A helical glutamate, its charge right beside a greasy isoleucine, stood out at this site on a MoaD/ThiS family protein from Pseudomonadota. The binder was a nanobody, numbered sequentially here. Nothing was measured in a lab: every structure and effect was computed.

Target: MAHIELPSQLSSLVPAQTCFEITASNLKEVFEQIDEIAPMVRSQIFDSTGAIRQFVGLFLDEHQIHEIGHGMQPVRENSRVVIMMAVAGG

Starting nanobody: QVQLQESGGGLVQAGGSLRLSCAASGNSISNYGAGWYRQAPGKEREFVASIGRGGALVYADSVKGRFTISRDNAKNTVYLQMNSLKPEDTAVYYCAVTRKKDLLRESAYDYWGQGTQVTVSS

In silico complex, binder last:
């Protein structure tokens, strides 16, 4: 299963130190599964146009995804999807 | 209407294993998300694990790698396999199910079991 890591800044939506494991073939399916788990998380990551929000980093297997597009980036059995939120100053 | 009954709790030594079962009746739970919560004396009830209708798995970090949630829709049953048990896992364990797209908030869960006691001795 793919492993999903959310930033601690989202602790009001997701209990702190919560780990997600999902079955998905691409990033589109990853976020569809996250909608089933915690429906308010998507809006913290993407704006209304579907672009990744300022100060949000999306990483797939340690490579930053700058634009998700249609979400067809492949996700493998042990892939890690990491969402990070930058803090001011750095 | 769904009725839930947990079983499989008991006394076990630290490092041991238990398997909890949560049998559902009254309706099929195949279209429900399911979760396990636990409550130790003097503490608030806390999230342990949940499983989505599509098979997504969520774990509290304190149980990750030791506990496995699963379900068998044909038997209308949810399981919690608990390995490498620690004294801090001692609690009443509750099964719950929800039709909502929220597997994490206690208030999202519509039906709850009575709970089963797990006691881990050191």
């Amino acid at each position: 299963m793919a492993h999903i890591e959310l930033p601690s800044q989202l602790s009001s939506l997701v209990p702190a130190q919560t780990c997600f494991e999902i079955t998905a073939s691409n990033l589109k399916e990853v976020f569809e599964q996250i909608d089933e788990i915690a429906p308010m998380v998507r809006s913290q990551i993407f704006d209304s146009t579907g672009a990744i929000r300022q100060f949000v980093g999306l990483f797939l297997d340690e490579h930053q995804i700058h634009e998700i597009g249609h979400g067809m980036q492949p996700v493998r059995e042990n892939s890690r999807v990491v969402i990070m939120m930058a803090v001011a100053g750095g | 209407q769904v009725q839930l009954q947990e079983s499989g709790g008991g006394l076990v030594q630290a490092g041991g294993s238990l398997r909890l079962s949560c049998a559902a009746s009254g309706n099929s739970i195949s279209n429900y998300g399911a979760g396990w919560y636990r409550q130790a004396p003097g503490k608030e009830r806390e999230f342990v694990a949940s499983i989505g209708r599509g098979g997504a798995l969520v774990y509290a970090d304190s149980v990750k790698g030791r506990f496995t949630i699963s379900r068998d829709n044909a038997k209308n049953t949810v399981y919690l396999q608990m390995n490498s048990l620690k004294p801090e896992d001692t609690a009443v364990y509750y099964c719950a199910v929800t039709r909502k797209k929220d597997l994490l908030r206690e208030s999202a869960y519509d039906y709850w079991g009575q709970g089963t006691q797990v006691t881990v001795s050191s």

That glutamate, target E36, began in salt bridges with binder R53 and K101. Binder CDR2 ran along a target strand, with backbone hydrogen bonds from L57 to E21 and from Y59 to C19. Binder V58 and CDR3's L104 both rested against target F20 and I37, while L103 touched I37 and bonded to its backbone.

## Round 1

Predicted binding after L57→Y, K101→Y and L104→F fell sharply. The model could not place this variant reliably. Larger rings may have crowded the interface, and binder K101's salt bridge was no longer possible.

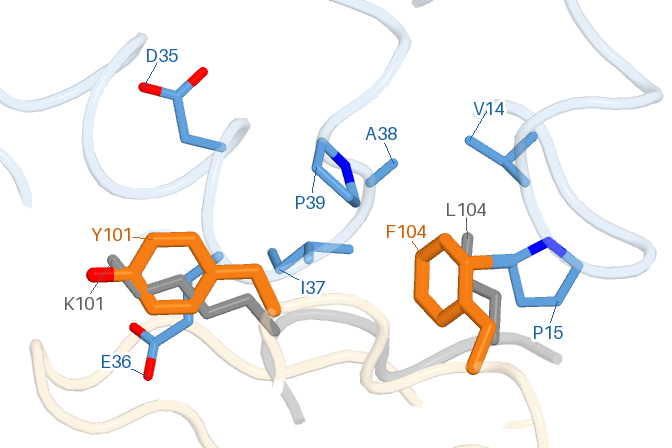
L104→F and K101→Y near target P15, E36 and I37, with old side chains gray, new ones orange and target residues blue. Only one of the repeated predictions is pictured each time, with dashes for its possible hydrogen bonds; the description keeps to bonds found in a majority of the models.

## Round 2

Given L57→H and L103→F, the binder was expected to bind worse. Its position became uncertain. The leucines had lain against target M1, E21 and I37, where flat rings may fit less well.

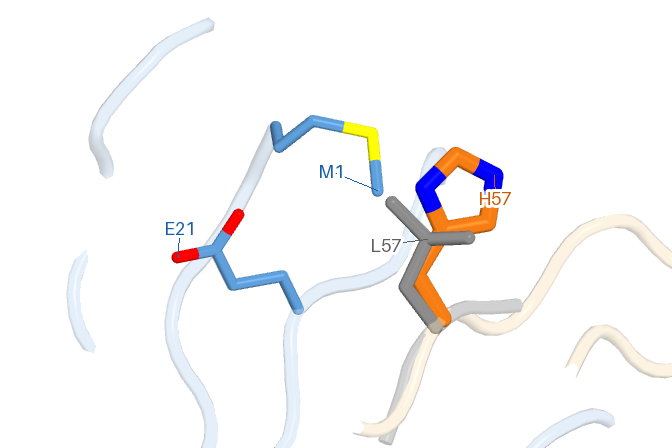
L57→H beside target M1 and E21.

## Round 3

L57→F with R105→K yielded a weaker predicted grip than the running best, the starting design. No dependable placement emerged. Binder R105 had only grazed target S12 and L13, making the ring at 57 the likelier cause.

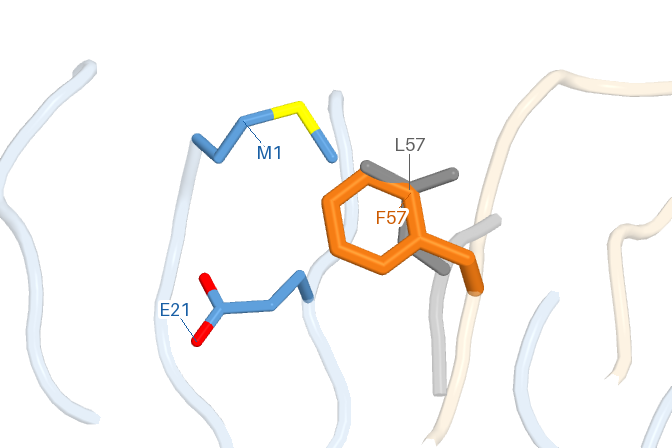
L57→F beside target M1 and E21.

## Round 4

Modelled binding after G55→E, L57→N and D102→S dropped steeply, leaving the arrangement unresolved. Binder G55 and D102 had been marginal contacts, while asparagine at 57 offered less nonpolar surface to target M1.

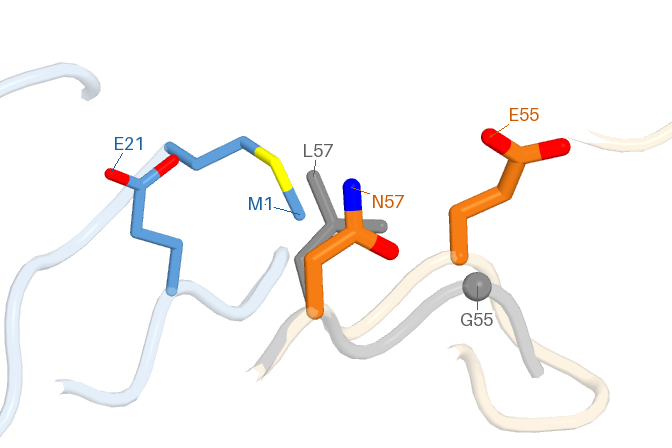
L57→N and G55→E near target M1 and E21, laid onto the earlier pose.

## Round 5

With L57→E and L104→R, the binder was predicted to bind far worse. No docking was trustworthy, but the old geometry suggests two problems: an acid beside target E21, and a charge in the nonpolar patch of target V14, P15, F20 and I37.

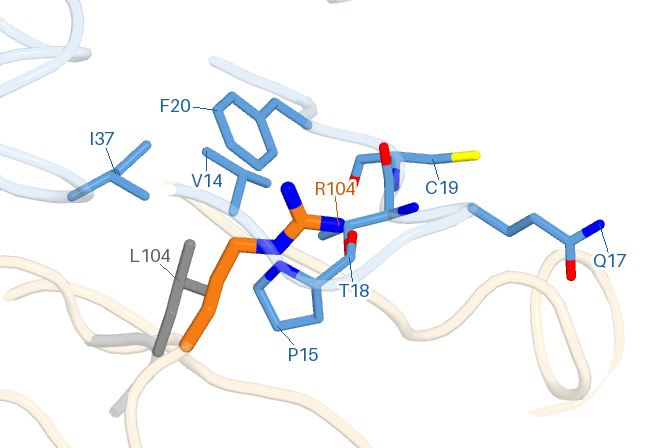
L104→R near target V14, P15, F20 and I37, laid onto the earlier pose.

## Round 6

L57→K and L103→W produced a much looser computed grip, with no settled binding position. Lysine might have complemented target E21, but any benefit was hidden, perhaps by tryptophan's bulk against target I37.

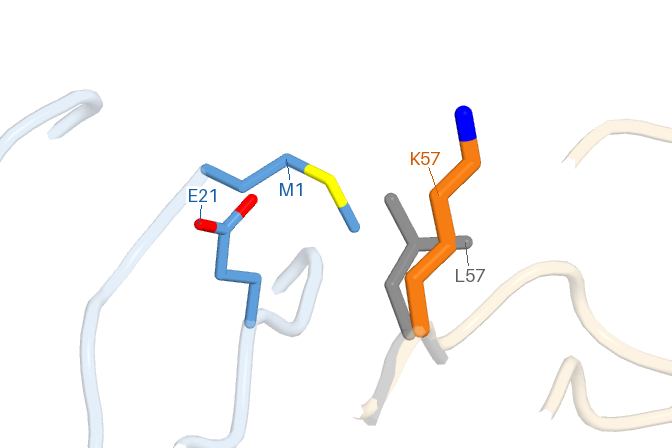
L57→K beside target M1 and E21, laid onto the earlier pose.

## Round 7

Predicted binding after L103→R, L104→I and R105→N was greatly reduced, and the complex was poorly defined. Both CDR3 leucines touching target I37 had gone, so added charge or altered branching could have spoiled the fit.

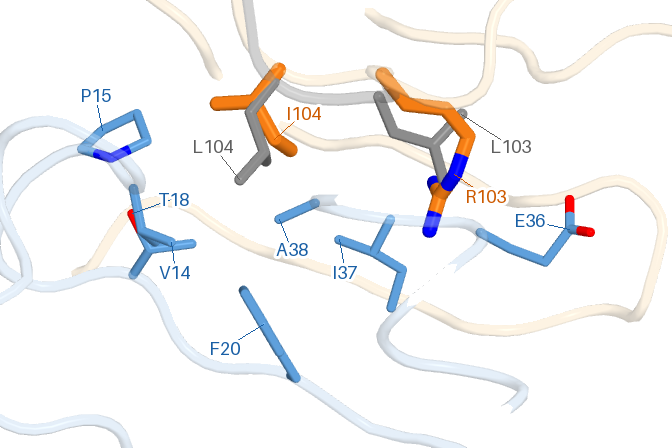
L104→I and L103→R near target F20 and I37, laid onto the earlier pose.

## Round 8

Given V58→A and Y59→I, the binder was expected to bind better, and became the running best. Binder A58 still reached target F20 and I37, while I59 kept the backbone bond to C19 and added contact with E21. Binder A56 gained target Q33, and K101 traded E36 for P39. Smaller side chains may have let CDR2 settle more comfortably.

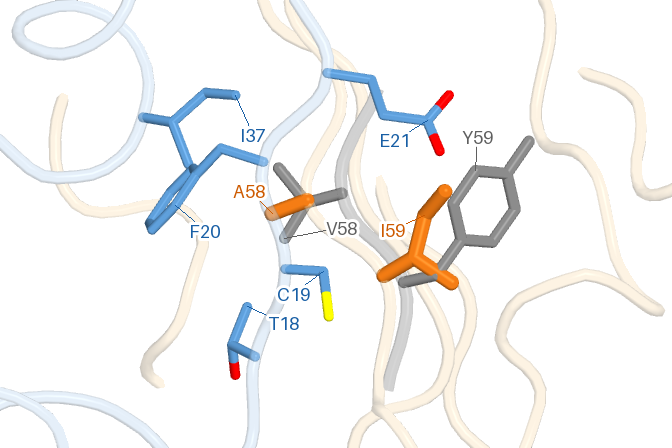
V58→A and Y59→I near target C19, F20, E21 and I37.

## Round 9

N31→D, G54→R and I59→H yielded a firmer predicted grip, and all were carried forward. Binder R54 replaced a glycine that had skimmed target Q33, now leaning on E32 and Q33 and forming a salt bridge and a hydrogen bond with E32. Binder R53 and K101 also drew against target E36.

In CDR1, D31 had no steady contact, and H59 lost the backbone bond to target C19. Arginine meeting the acidic helix is therefore the most plausible explanation, though it was not tested alone.

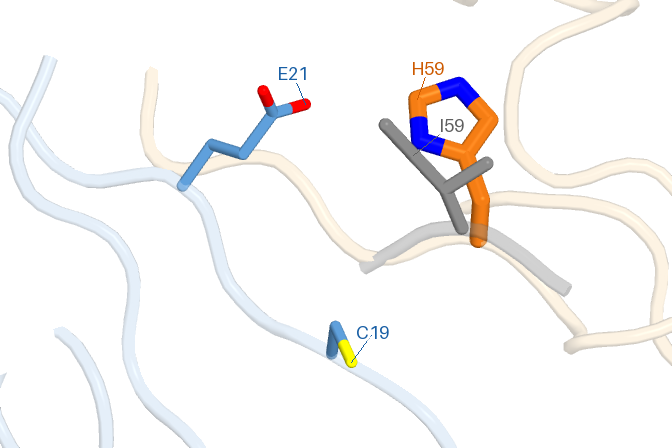
I59→H beside target C19 and E21.

## Round 10

Computed binding after R54→T, L57→I and D102→I fell heavily. Binder T54 hydrogen-bonded to target Q33 but lost E32, and I102 gave up aspartate's contact with target P39 and backbone bond to E36. Binder I57 kept its strand pairing, pointing suspicion toward the other changes.

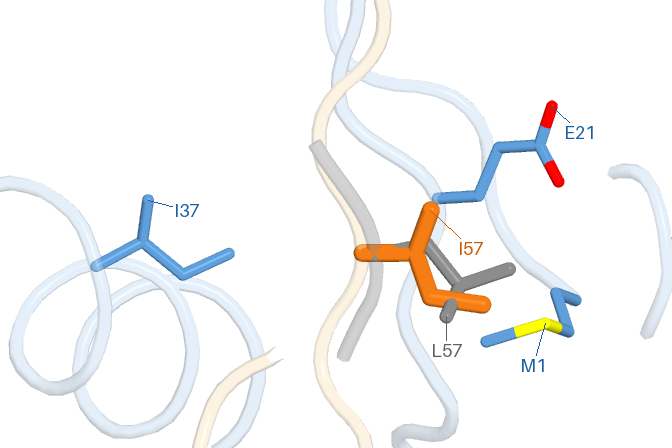
L57→I near target M1, E21 and I37.

## Round 11

With H59→Y and K101→R, the binder was predicted to bind worse. Binder Y59 restored the backbone bond to target C19, but R101 shifted from E36 to P39 and R54 lost its bridge to E32. The strand bond apparently could not offset losses on the helix.

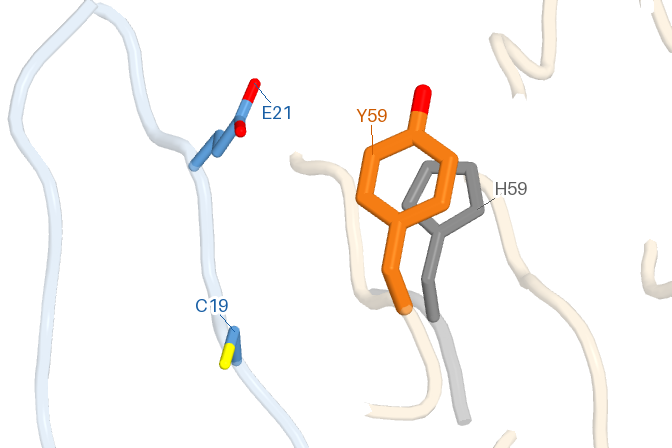
H59→Y beside target C19 and E21.

## Round 12

R54→S, K101→Y and L103→I gave a weaker modelled grip. Binder S54 hydrogen-bonded to target E36, Y101 touched E36 and P39, and I103 retained I37. However, the salt bridges from binder 53 and 54 both vanished, which may have outweighed those neutral contacts.

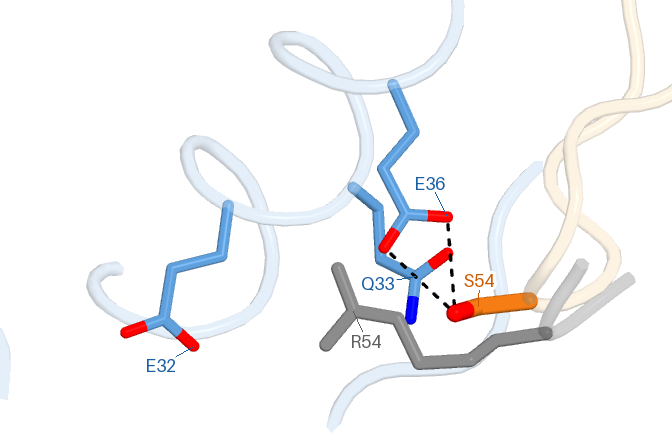
R54→S near target E32, Q33 and E36.

## Round 13

Predicted binding after L57→I, L103→V and L104→S plunged, and the model found no convincing placement. Shortening both CDR3 leucines, one to a polar serine, probably left the target's patch around F20 and I37 poorly covered.

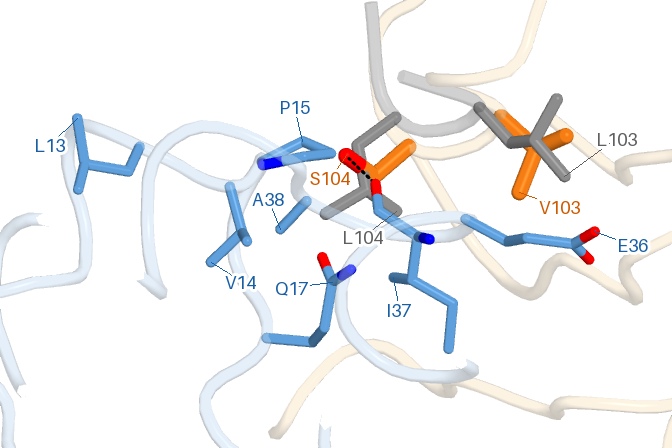
L104→S and L103→V near target V14, P15 and I37.

## Round 14

Given R54→T, L57→V and D102→Y, the binder was expected to bind far worse. Binder Y102 reached target M40 and the L13 backbone, but T54 surrendered the E32 salt bridge and V57 no longer reached M1. Extra CDR3 contacts seemingly did not compensate.

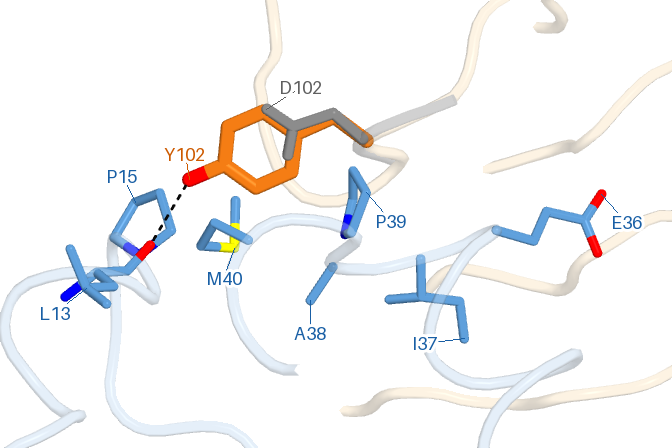
D102→Y near target L13, E36, P39 and M40.

## Round 15

A58→V and H59→Y, restoring the original residues, loosened the predicted grip. Binder V58 touched target F20 and I37 as alanine had, and Y59 regained the C19 bond. Binder R53 lost target E36, although R54 picked up a bridge to it. As in round 8, the smaller pair was favored, for reasons the local contacts leave unclear.

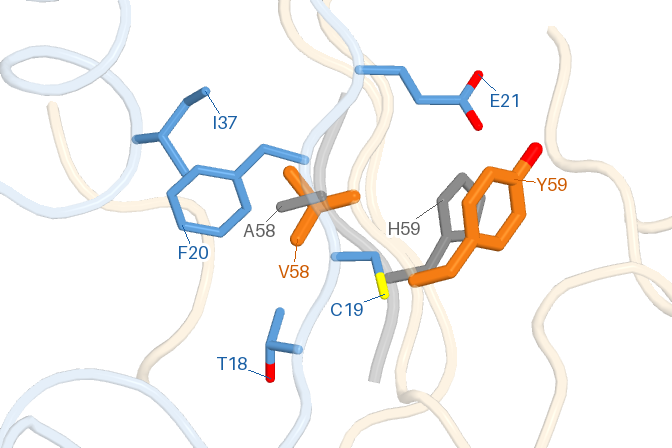
A58→V and H59→Y near target C19, F20 and I37.

## Round 16

Modelled binding after R53→H and H59→N declined. Binder H53 kept hydrogen bonds to target E36 but not the salt bridge, N59 bonded to target Q17, and A56 lost target I22. Less positive charge near the acidic helix may have mattered.

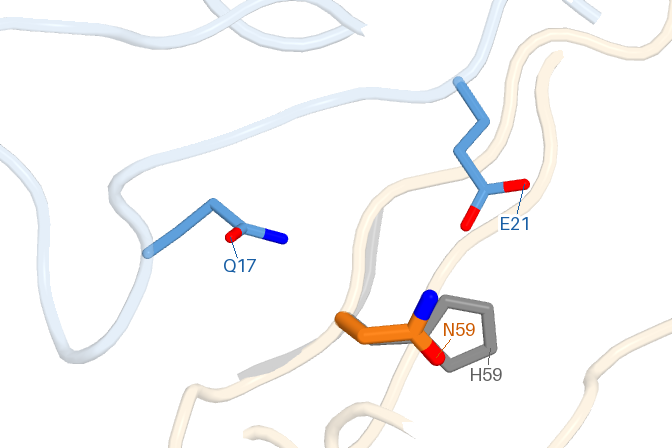
H59→N near target Q17 and E21.

## Round 17

With G52→S and K101→Y, the binder was predicted to bind better, and became the running best. Binder S52 rested against target E36, which glycine had only brushed. Binder Y101 kept E36 and added a backbone bond to target I37, while R54 took over the E36 salt bridge from R53.

Y101 had also appeared in rounds 1 and 12, both times without R54, so its value may depend on its neighbors. Its contribution cannot be separated from serine's.

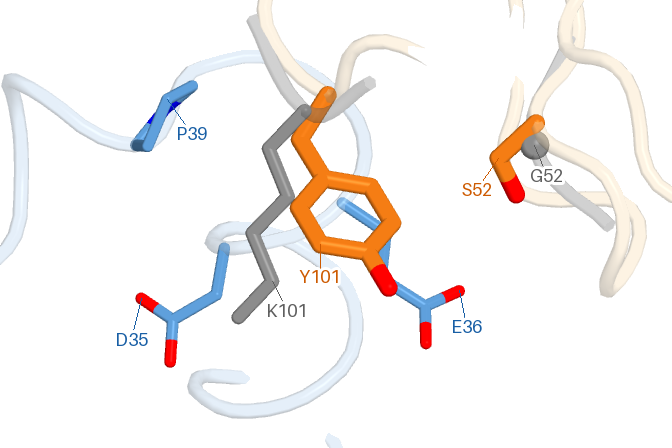
K101→Y and G52→S near target D35, E36 and P39.

## Round 18

Y101→F, D102→L and R105→Y yielded a far weaker computed grip. Binder F101 lost the backbone bond to target I37, and L102 kept P39 but lost M40, which Y105 now touched. These modest shifts hardly explain so large a drop, though removing polar groups may have altered the loop.

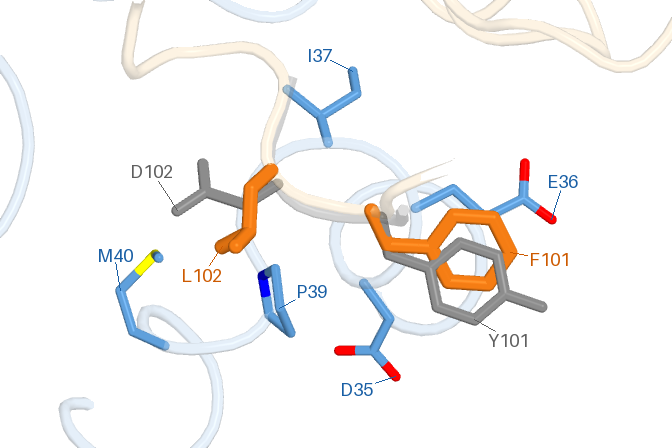
Y101→F and D102→L near target E36, I37, P39 and M40.

## Round 19

Predicted binding after S50→D and D102→S fell sharply, with no reliable docking. Binder S50 had sat at the fringe of target I37, a potentially awkward place for a charge, and serine at 102 may have been too short for target P39 and M40.

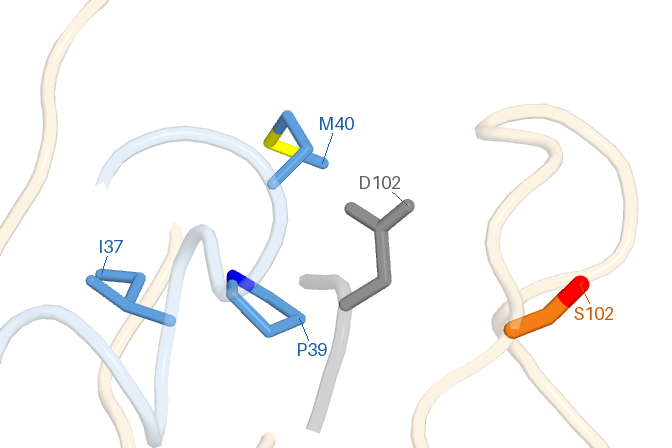
D102→S near target I37, P39 and M40, laid onto the earlier pose.

## What the predictions favor

The best design came from round 17, carrying N31→D, G52→S, G54→R, V58→A, Y59→H and K101→Y. Its interface was confidently modelled, and its predicted binding was far better than the start's.

Final nanobody: QVQLQESGGGLVQAGGSLRLSCAASGNSISDYGAGWYRQAPGKEREFVASISRRGALAHADSVKGRFTISRDNAKNTVYLQMNSLKPEDTAVYYCAVTRKYDLLRESAYDYWGQGTQVTVSS

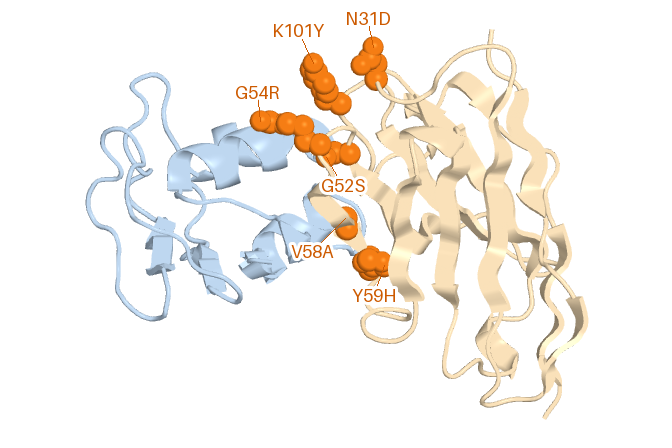
The whole final complex, with the target pale blue, the binder pale orange and changed side chains as orange spheres.

Since changes always came in groups, preferences at single positions are inferences. At the target's acidic helix, the predictions favored binder R54 for a salt bridge, with S52 and Y101 also against E36. For the nonpolar patch, they favored a small A58 at target F20 and I37, L103 on I37, and L104 against P15, F20 and A38.

Along the strand, binder L57 covered target M1 and paired with E21's backbone, while K64 touched C19. Binder 59 did not need its bond to C19. At the other edge, binder D102 met target P39 and M40, and R105 bonded to the L13 backbone.

The predictions argue against trading R54 for a small neutral residue, restoring tyrosine at 59, or replacing D102 or the leucines at 57, 103 and 104, especially with charged or bulky side chains.